# Shaping a nanobody against an ATP-dependent zinc protease

Our target is an ATP-dependent zinc protease from Chitinophagales.

Target sequence: MKKDFRHIIGRTDKVDFPELDLYNIEAKIDSGAYTSSIHCENVMAFYSQNDHYVSFTIYDKEMPITKEGKVFASKQVKNSFGQIEYRYSINTVINLFGENYIIELALTNRSSMKFPVLLGRKLLRDHFIVDVTRQNLSYREKIKKQVNAEKPYKPGTKKDRLQ

Starting nanobody, numbered sequentially: QVQLQESGGGLVQAGDSLRLSCAASGRTFSINFMGWFRQAPGKEREFVAGIFWNSDYTHYADFVKGRFTISRDNVKNTVYLQMNSLKPEDTAVYYCAAATRPVKLSGSEGYDYWGQGTQVTVSS

The predicted pose of the binder on its target:
């Protein structure tokens, strides 16, 4: 019997997407969703040199930041007015517990400003066990390691509080 | 449903360069991430480099330190590993692997398809 190397992850965390240059983004662990998602606006697909891209705007501390990514998947859906809409996803990297994971992110327009990222079962199922009584476990580990690395680099978001 | 075939291995001297190729066939549209791994005799298989099938993100193990470059040609469904400044410590069987779902980049778990490997031997 081999050891289970899955991390315990809480109901919420602050996560990093290094490929997108996004750090400490509020995330909710959502075992009811299959595909992870990120809240964004102005989702626009386009083709460039035979590749399918998507442009989208995310908010980092209320600052709008426009990113582009290659489309990984698209779905045709019908909205409540009967109009055809396309939903897009990208692949990117998420850092959790000091480890990088590839992740699919659906690009959705959600009203939740508190948790712009939802982490779904596609990421969770092989790597994490969810403890709904805990939060910020990955973020706390990251802060602890930064202090131990003896770097005087303080980007202005050092967090000492539970929440 | 996906087949991977490595090529380009061989015997070279320290300081030489070598380019490995990994040709993918079958249901290549399902590939999410491609990785190169290596295994020296008596050692664990270790990650070398990886690339998203549909983006320009690349990831390298610390030991390559700018000596290796991963790239892809999606027209040919081929991923390359350009290995420069080879050292005897780089001697290993090199494997190409493909994942169709999220994987942890620090390990080999979750890669669905593997090639048979190509030998790289670096003499001093």
């Amino acid at each position: 019997m081999k050891k289970d190397f899955r991390h315990i992850i809480g109901r919420t965390d602050k996560v990093d997407f290094p490929e997108l240059d996004l750090y400490n983004i509020e995330a909710k662990i959502d075992s009811g969703a299959y595909t992870s998602s990120i809240h964004c606006e102005n989702v626009m697909a386009f083709y460039s040199q035979n590749d399918h891209y998507v442009s989208f705007t995310i908010y980092d501390k209320e600052m709008p930041i426009t990113k582009e990514g290659k489309v990984f998947a698209s779905k045709q859906v019908k909205n409540s007015f009967g109009q055809i809409e396309y939903r897009y996803s990208i692949n990117t990297v998420i850092n959790l517990f000091g480890e990088n994971y590839i992740i699919e992110l659906a690009l959705t327009n959600r009203s939740s400003m508190k948790f712009p990222v939802l982490l779904g079962r596609k990421l969770l199922r092989d790597h994490f066990i969810v403890d709904v009584t805990r939060q910020n476990l990955s973020y706390r580990e990251k802060i602890k390691k930064q202090v131990n690395a003896e770097k005087p680099y303080k980007p202005g978001t050092k967090k000492d509080r539970l929440q | 449903q996906v087949q991977l075939q490595e090529s380009g291995g061989g015997l070279v001297q320290a300081g030489d360069s070598l380019r490995l190729s990994c040709a993918a066939s079958g249901r290549t549209f399902s590939i999410n991430f491609m990785g190169w791994f290596r295994q020296a005799p008596g050692k664990e298989r270790e990650f070398v480099a990886g690339i998203f099938w549909n983006s320009d993100y690349t990831h390298y193990a610390d030991f390559v330190k700018g000596r290796f470059t991963i790239s892809r040609d999606n027209v040919k469904n081929t991923v390359y590993l350009q290995m420069n400044s080879l050292k005897p410590e780089d001697t290993a069987v090199y494997y190409c692997a493909a994942a169709t779902r999220p994987v942890k980049l620090s390990g080999s778990e979750g890669y669905d398809y593997w090639g048979q490997g190509t030998q790289v031997t670096v003499s001093s």

Every structure here is computed, and every effect on binding reflects a prediction model's judgement of the interface, with nothing measured.

## CDR2 and the middle of CDR3

We begin with N54F, in the binder's CDR2, which ranks worse than the starting design, our first reference. The model cannot place either version on the target with confidence, so we have no contacts to explain why.

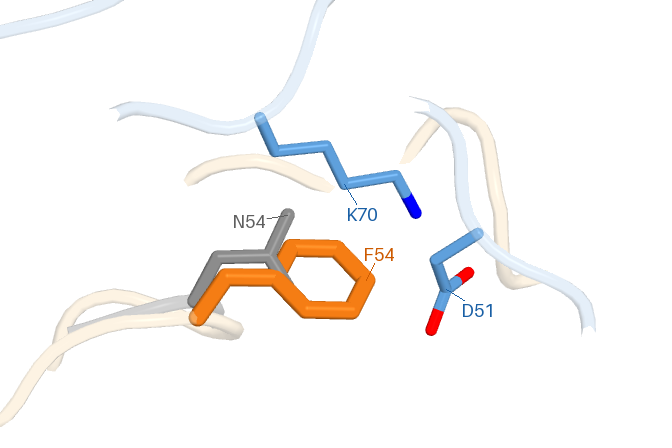
N54F near target Asp51 and Lys70, with the old binder laid onto the new pose, the old side chain gray, the new one orange and target residues blue. Throughout, dashed lines are the polar contacts of just the one model drawn; the text goes by what most predictions agree on, which may be fewer bonds.

Next comes P102D, in CDR3, and it ranks far better. We now have a defined pose. Binder Asp102 sits against target Ile102, Ile103, Lys122 and Leu123, where a strand meets a helix. It hydrogen-bonds to the target backbone at Glu104 and Leu123, while its own backbone bonds to target His127. A carboxylate suits exposed backbone NH groups, and removing proline may also free the loop to fit. This candidate becomes the reference.

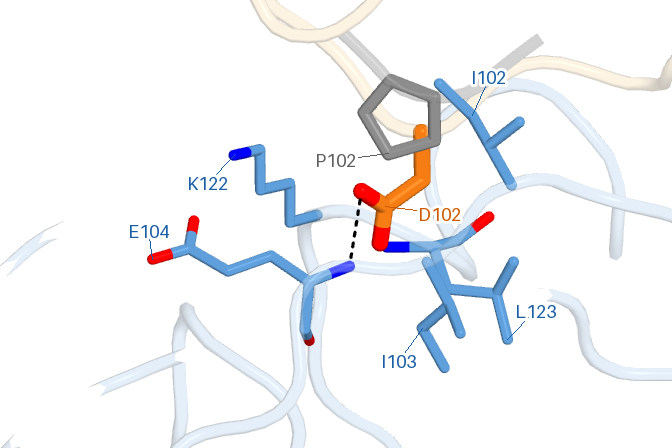
P102D with target Ile102, Ile103, Glu104, Lys122 and Leu123.

## CDR1 and CDR3 along the target's strands

With N32W, in CDR1, the modelled interface deteriorates. Binder Asn32 touches only target Phe72, whereas tryptophan also reaches Ile102, Ile103, Glu104 and Lys122. Notice that binder Asp102 already uses those four residues, and that it loses its bond to target His127. The large ring may be crowding it.

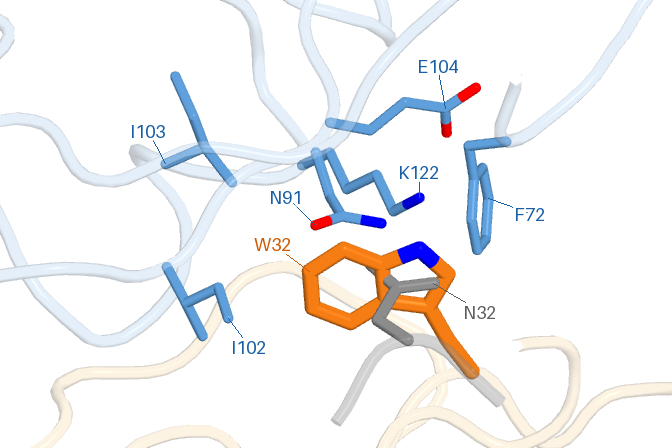
N32W among target Phe72, Asn91, Ile102, Ile103, Glu104 and Lys122.

V103A, in CDR3, ranks about the same, so we keep valine. Alanine gives up side-chain contact with target Ile102 but retains the hydrogen bond between their backbones, which may be what matters here. Elsewhere, small changes run both ways: CDR2 picks up target Glu19, while binder Asp102 lets go of target His127.

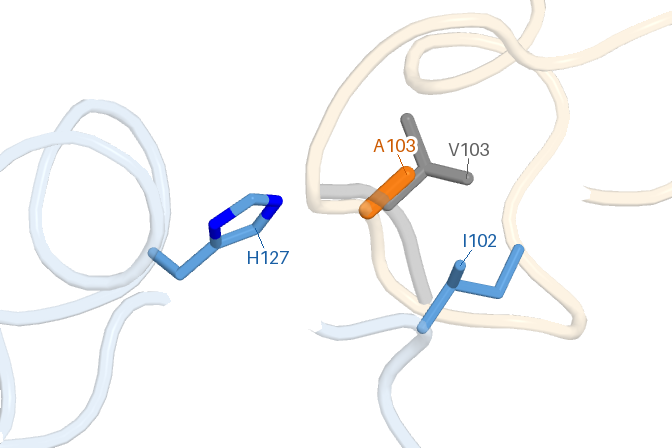
V103A beside target Ile102 and His127.

What about D102H? It comes out far behind in the prediction. Aspartate's hydrogen bonds and close fit give way to a binder with no reliable placement at all. Like proline, histidine presumably cannot stand in for a compact carboxylate against the target backbone.

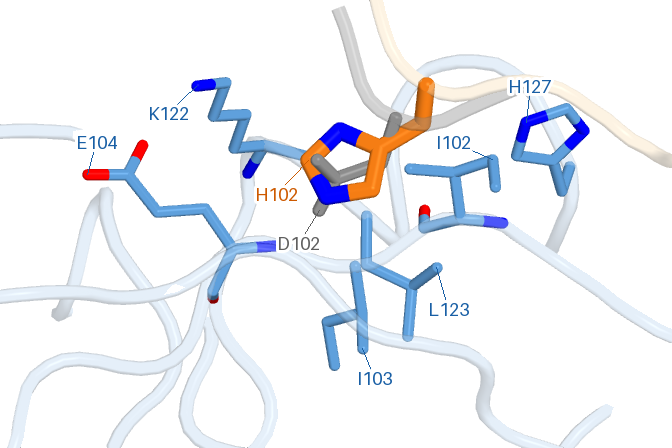
D102H with target Ile102, Ile103, Glu104, Lys122, Leu123 and His127.

Back in CDR1, N32K is expected to enhance affinity. Lysine keeps the contact with target Phe72, extends to Ile102, hydrogen-bonds to Asn91 and forms a salt bridge with Glu104. Compared with tryptophan, a slender chain ending in a positive charge seems a better match for this greasy surface with an acid beside it. Binder Phe52 and Ser55 also engage target Glu19, although Asp102 on the binder loses two hydrogen bonds. The reference now carries N32K/P102D.

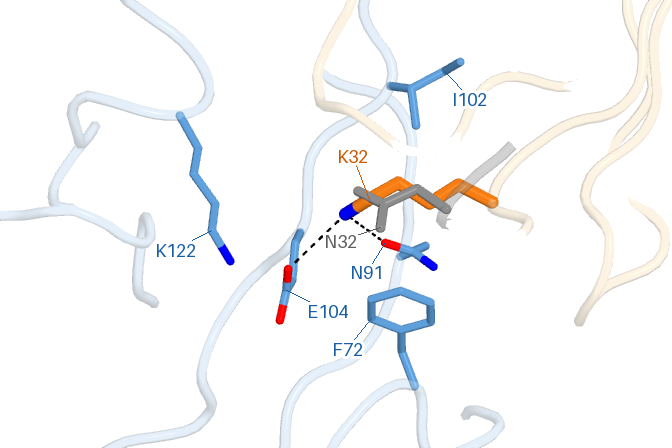
N32K among target Phe72, Asn91, Ile102, Glu104 and Lys122.

For L105I, in CDR3, the predicted effect is about neutral, and leucine stays. Both residues lie against target Asn100 and pair with its backbone. Isoleucine adds a contact with target Ile102 to no evident benefit, suggesting that the backbone pairing matters more than the branching of the side chain.

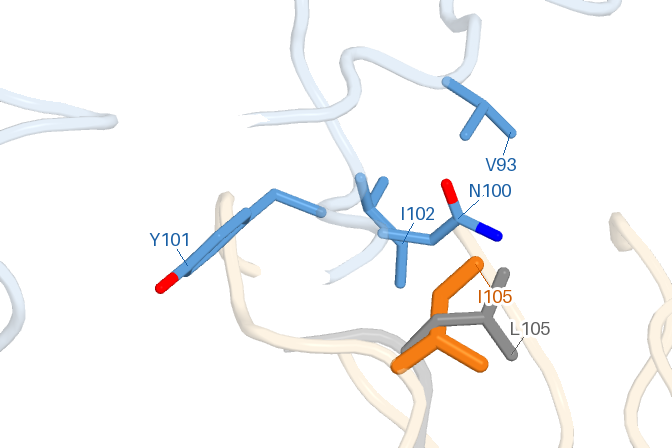
L105I with target Val93, Asn100, Tyr101 and Ile102.

## The flanks in CDR1 and CDR2

N54A, in CDR2, ranks worse. Alanine touches target Lys70 just as asparagine does, so the contacts leave this unexplained. A polar group may simply be more comfortable next to that lysine.

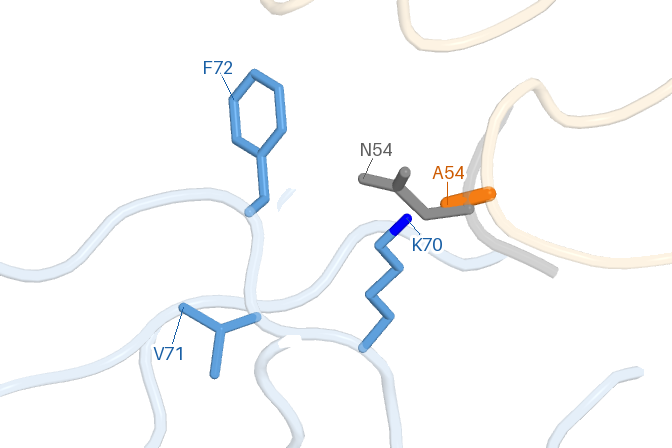
N54A beside target Lys70, Val71 and Phe72.

Our next candidate, F33G in CDR1, is expected to reduce affinity. The phenylalanine ring rests on target Ile102, which glycine can hardly reach. CDR3 contacts also shift, with binder Asp102 regaining two hydrogen bonds but leaving that same isoleucine. The likely cost is lost hydrophobic cover, perhaps along with a looser loop.

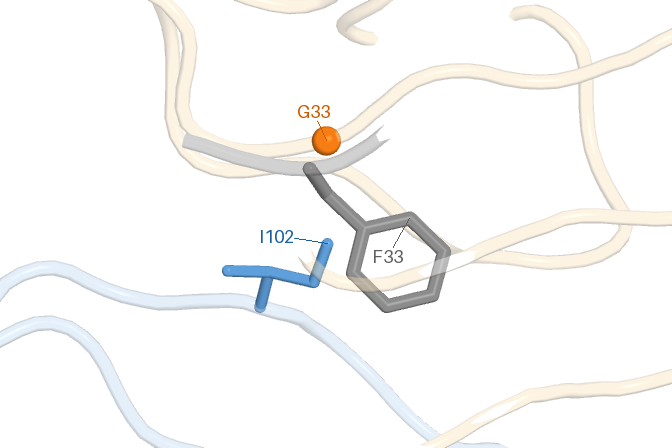
F33G and target Ile102.

Now we take S55G/A99I, in CDR2 and CDR3, and the predicted effect is negative. Glycine removes serine's hydrogen bond to target Glu19, while isoleucine, like alanine before it, only grazes target Ile102. Binder Arg101 also loses its salt bridge to target Asp126. The missing hydroxyl is a plausible cause, but we cannot separate the two mutations.

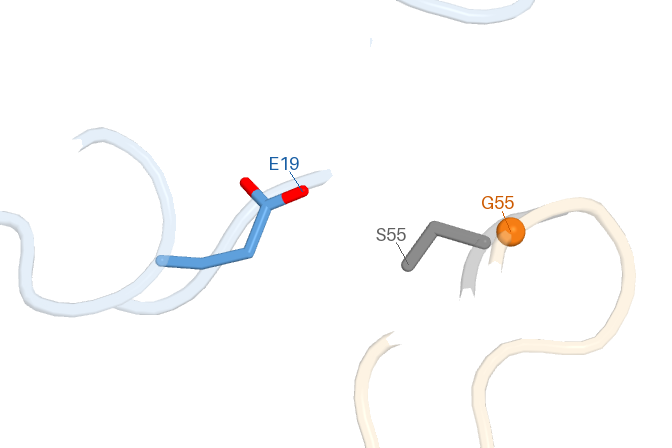
S55G and target Glu19.

## CDR3 beside the Asp126–His127 loop of the target

V103G leaves the ranking essentially unchanged and is not carried forward. The contact with target His127 goes, as does the salt bridge from binder Arg101 to target Asp126, but the backbone bond to target Ile102 survives. With valine, alanine and glycine all faring alike, we can infer that this position works mainly through its main chain.

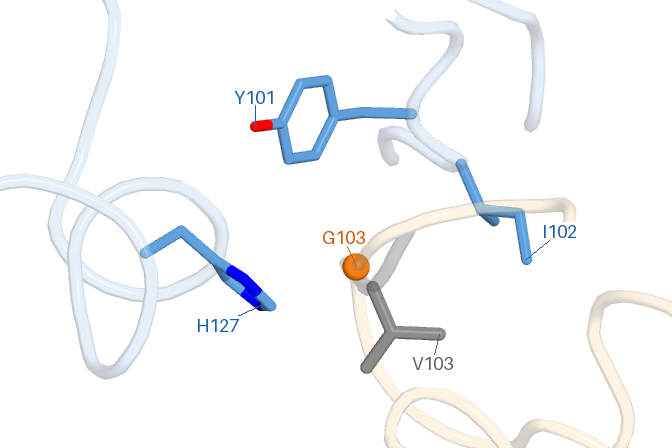
V103G with target Tyr101, Ile102 and His127.

Two residues earlier, R101W ranks far worse. Arginine pairs with target Asp126 despite the nearby positive charge of target Arg125, whereas tryptophan just leans on Arg125. You might blame the lost salt bridge, but we have just seen it disappear at no clear cost. A bulky aromatic may be poorly suited to this charged patch, though the contacts do not account for so large a drop.

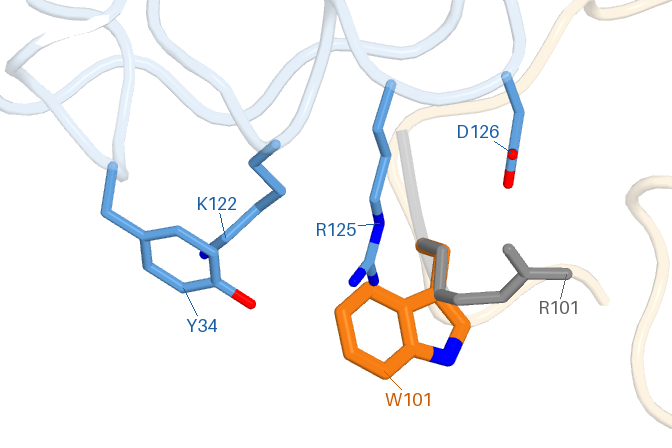
R101W near target Tyr34, Lys122, Arg125 and Asp126.

## CDR2 around target Glu19, and CDR3 again

The CDR2 pair F52L/N54S comes out ahead in the prediction and joins N32K/P102D in the reference. Binder Phe52 spreads across target Glu19, Asn91, Thr92, Val93 and Ile102, while leucine touches only Glu19. Serine keeps asparagine's contact with target Lys70.

Around them, binder Tyr57 reaches target Pro18, binder His59 hydrogen-bonds to target Asn100, and binder Leu105 meets target Tyr101. The binder also gives up its Lys32 hydrogen bond to target Asn91 and its Arg101 salt bridge. Smaller side chains may let the neighbours settle closer, but neither mutation can take the credit alone.

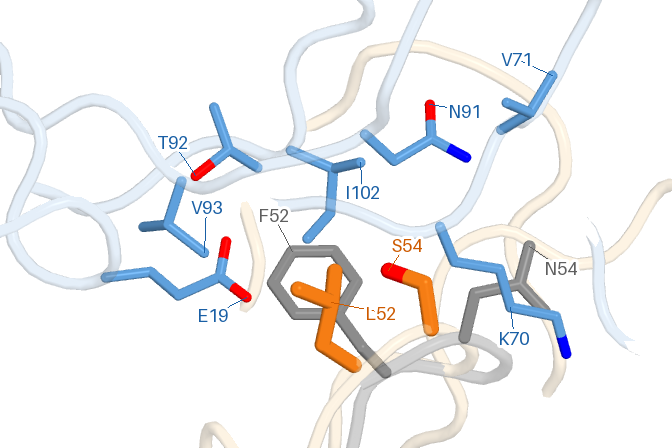
F52L/N54S with target Glu19, Lys70, Asn91, Thr92, Val93 and Ile102.

With Y57F/D102L, spanning CDR2 and CDR3, the modelled interface deteriorates sharply. Phenylalanine preserves tyrosine's contacts with target Pro18, Glu19 and Val93. Leucine still fits against target Ile102, Ile103 and Lys122, but loses Leu123 and the hydrogen bond to the Glu104 backbone. Binder Lys32 loses its salt bridge too. Given what we saw with proline and histidine, D102L is the likelier culprit, although this candidate does not isolate it.

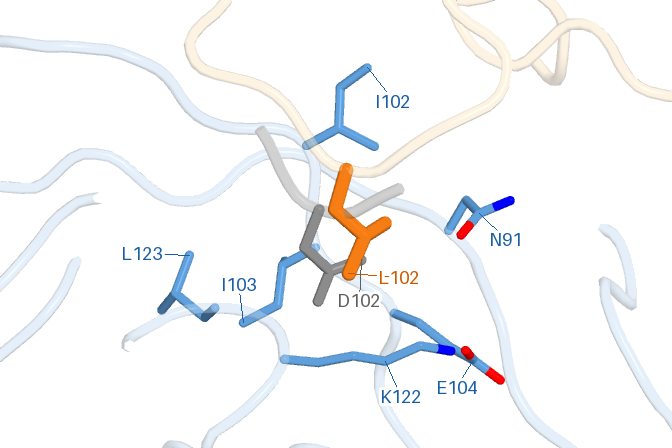
D102L among target Asn91, Ile102, Ile103, Glu104, Lys122 and Leu123.

L52R/S55R, both in CDR2, has a strongly negative predicted effect. Where leucine touches target Glu19 and serine hydrogen-bonds to it, both arginines form salt bridges. Binder Arg52 also reaches target Ile102 and the Asn91 backbone, and CDR3 recovers some polar contacts. Yet binder Lys32 separates from target Glu104, and binder Tyr57 leaves target Pro18 and Glu19. Two long, positive side chains converging on one glutamate may disrupt more than they add.

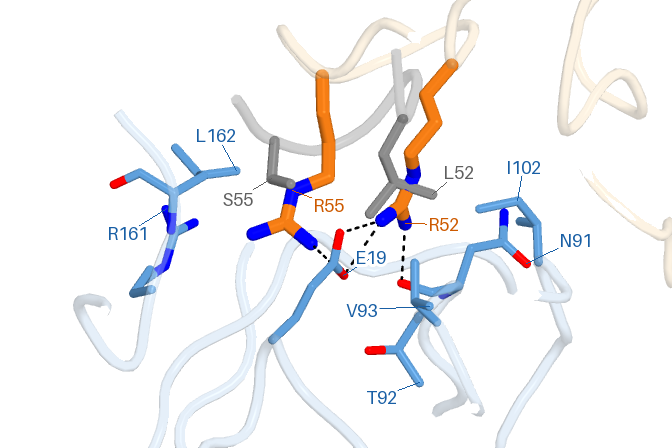
L52R/S55R with target Glu19, Asn91, Thr92, Val93, Ile102, Arg161 and Leu162.

## The interface as a whole

Our best design carries N32K/F52L/N54S/P102D. It ranks far better than the start, and its interface is predicted with confidence.

Final sequence: QVQLQESGGGLVQAGDSLRLSCAASGRTFSIKFMGWFRQAPGKEREFVAGILWSSDYTHYADFVKGRFTISRDNVKNTVYLQMNSLKPEDTAVYYCAAATRDVKLSGSEGYDYWGQGTQVTVSS

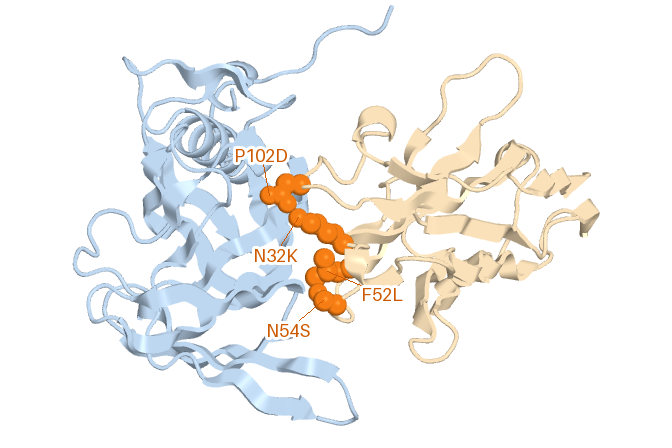
The whole final complex, with the target pale blue, the binder pale orange and the side chains that differ from the start as orange spheres.

So what does this target want? Above all, the predictions favor aspartate at binder position 102, bonded to the target backbone at Glu104 despite the like charge nearby. Binder residues 103 and 105 pair with the same target strand through their backbones and tolerate the side chains tried. Between them, binder Lys104, never varied, forms a salt bridge with target Glu99.

In CDR1, the predictions favor lysine at 32 to meet target Glu104, and phenylalanine at 33 to cover target Ile102. In CDR2, they favor leucine at 52 together with serine at 54, and probably a small hydrogen-bond donor at 55 for target Glu19, with the ring at 57 resting on target Pro18 and Val93.

They argue against replacing binder Asp102, putting tryptophan at 32 or 101, trimming 33 to glycine or 54 to alanine, and crowding target Glu19 with a pair of arginines, however many new contacts those seem to offer.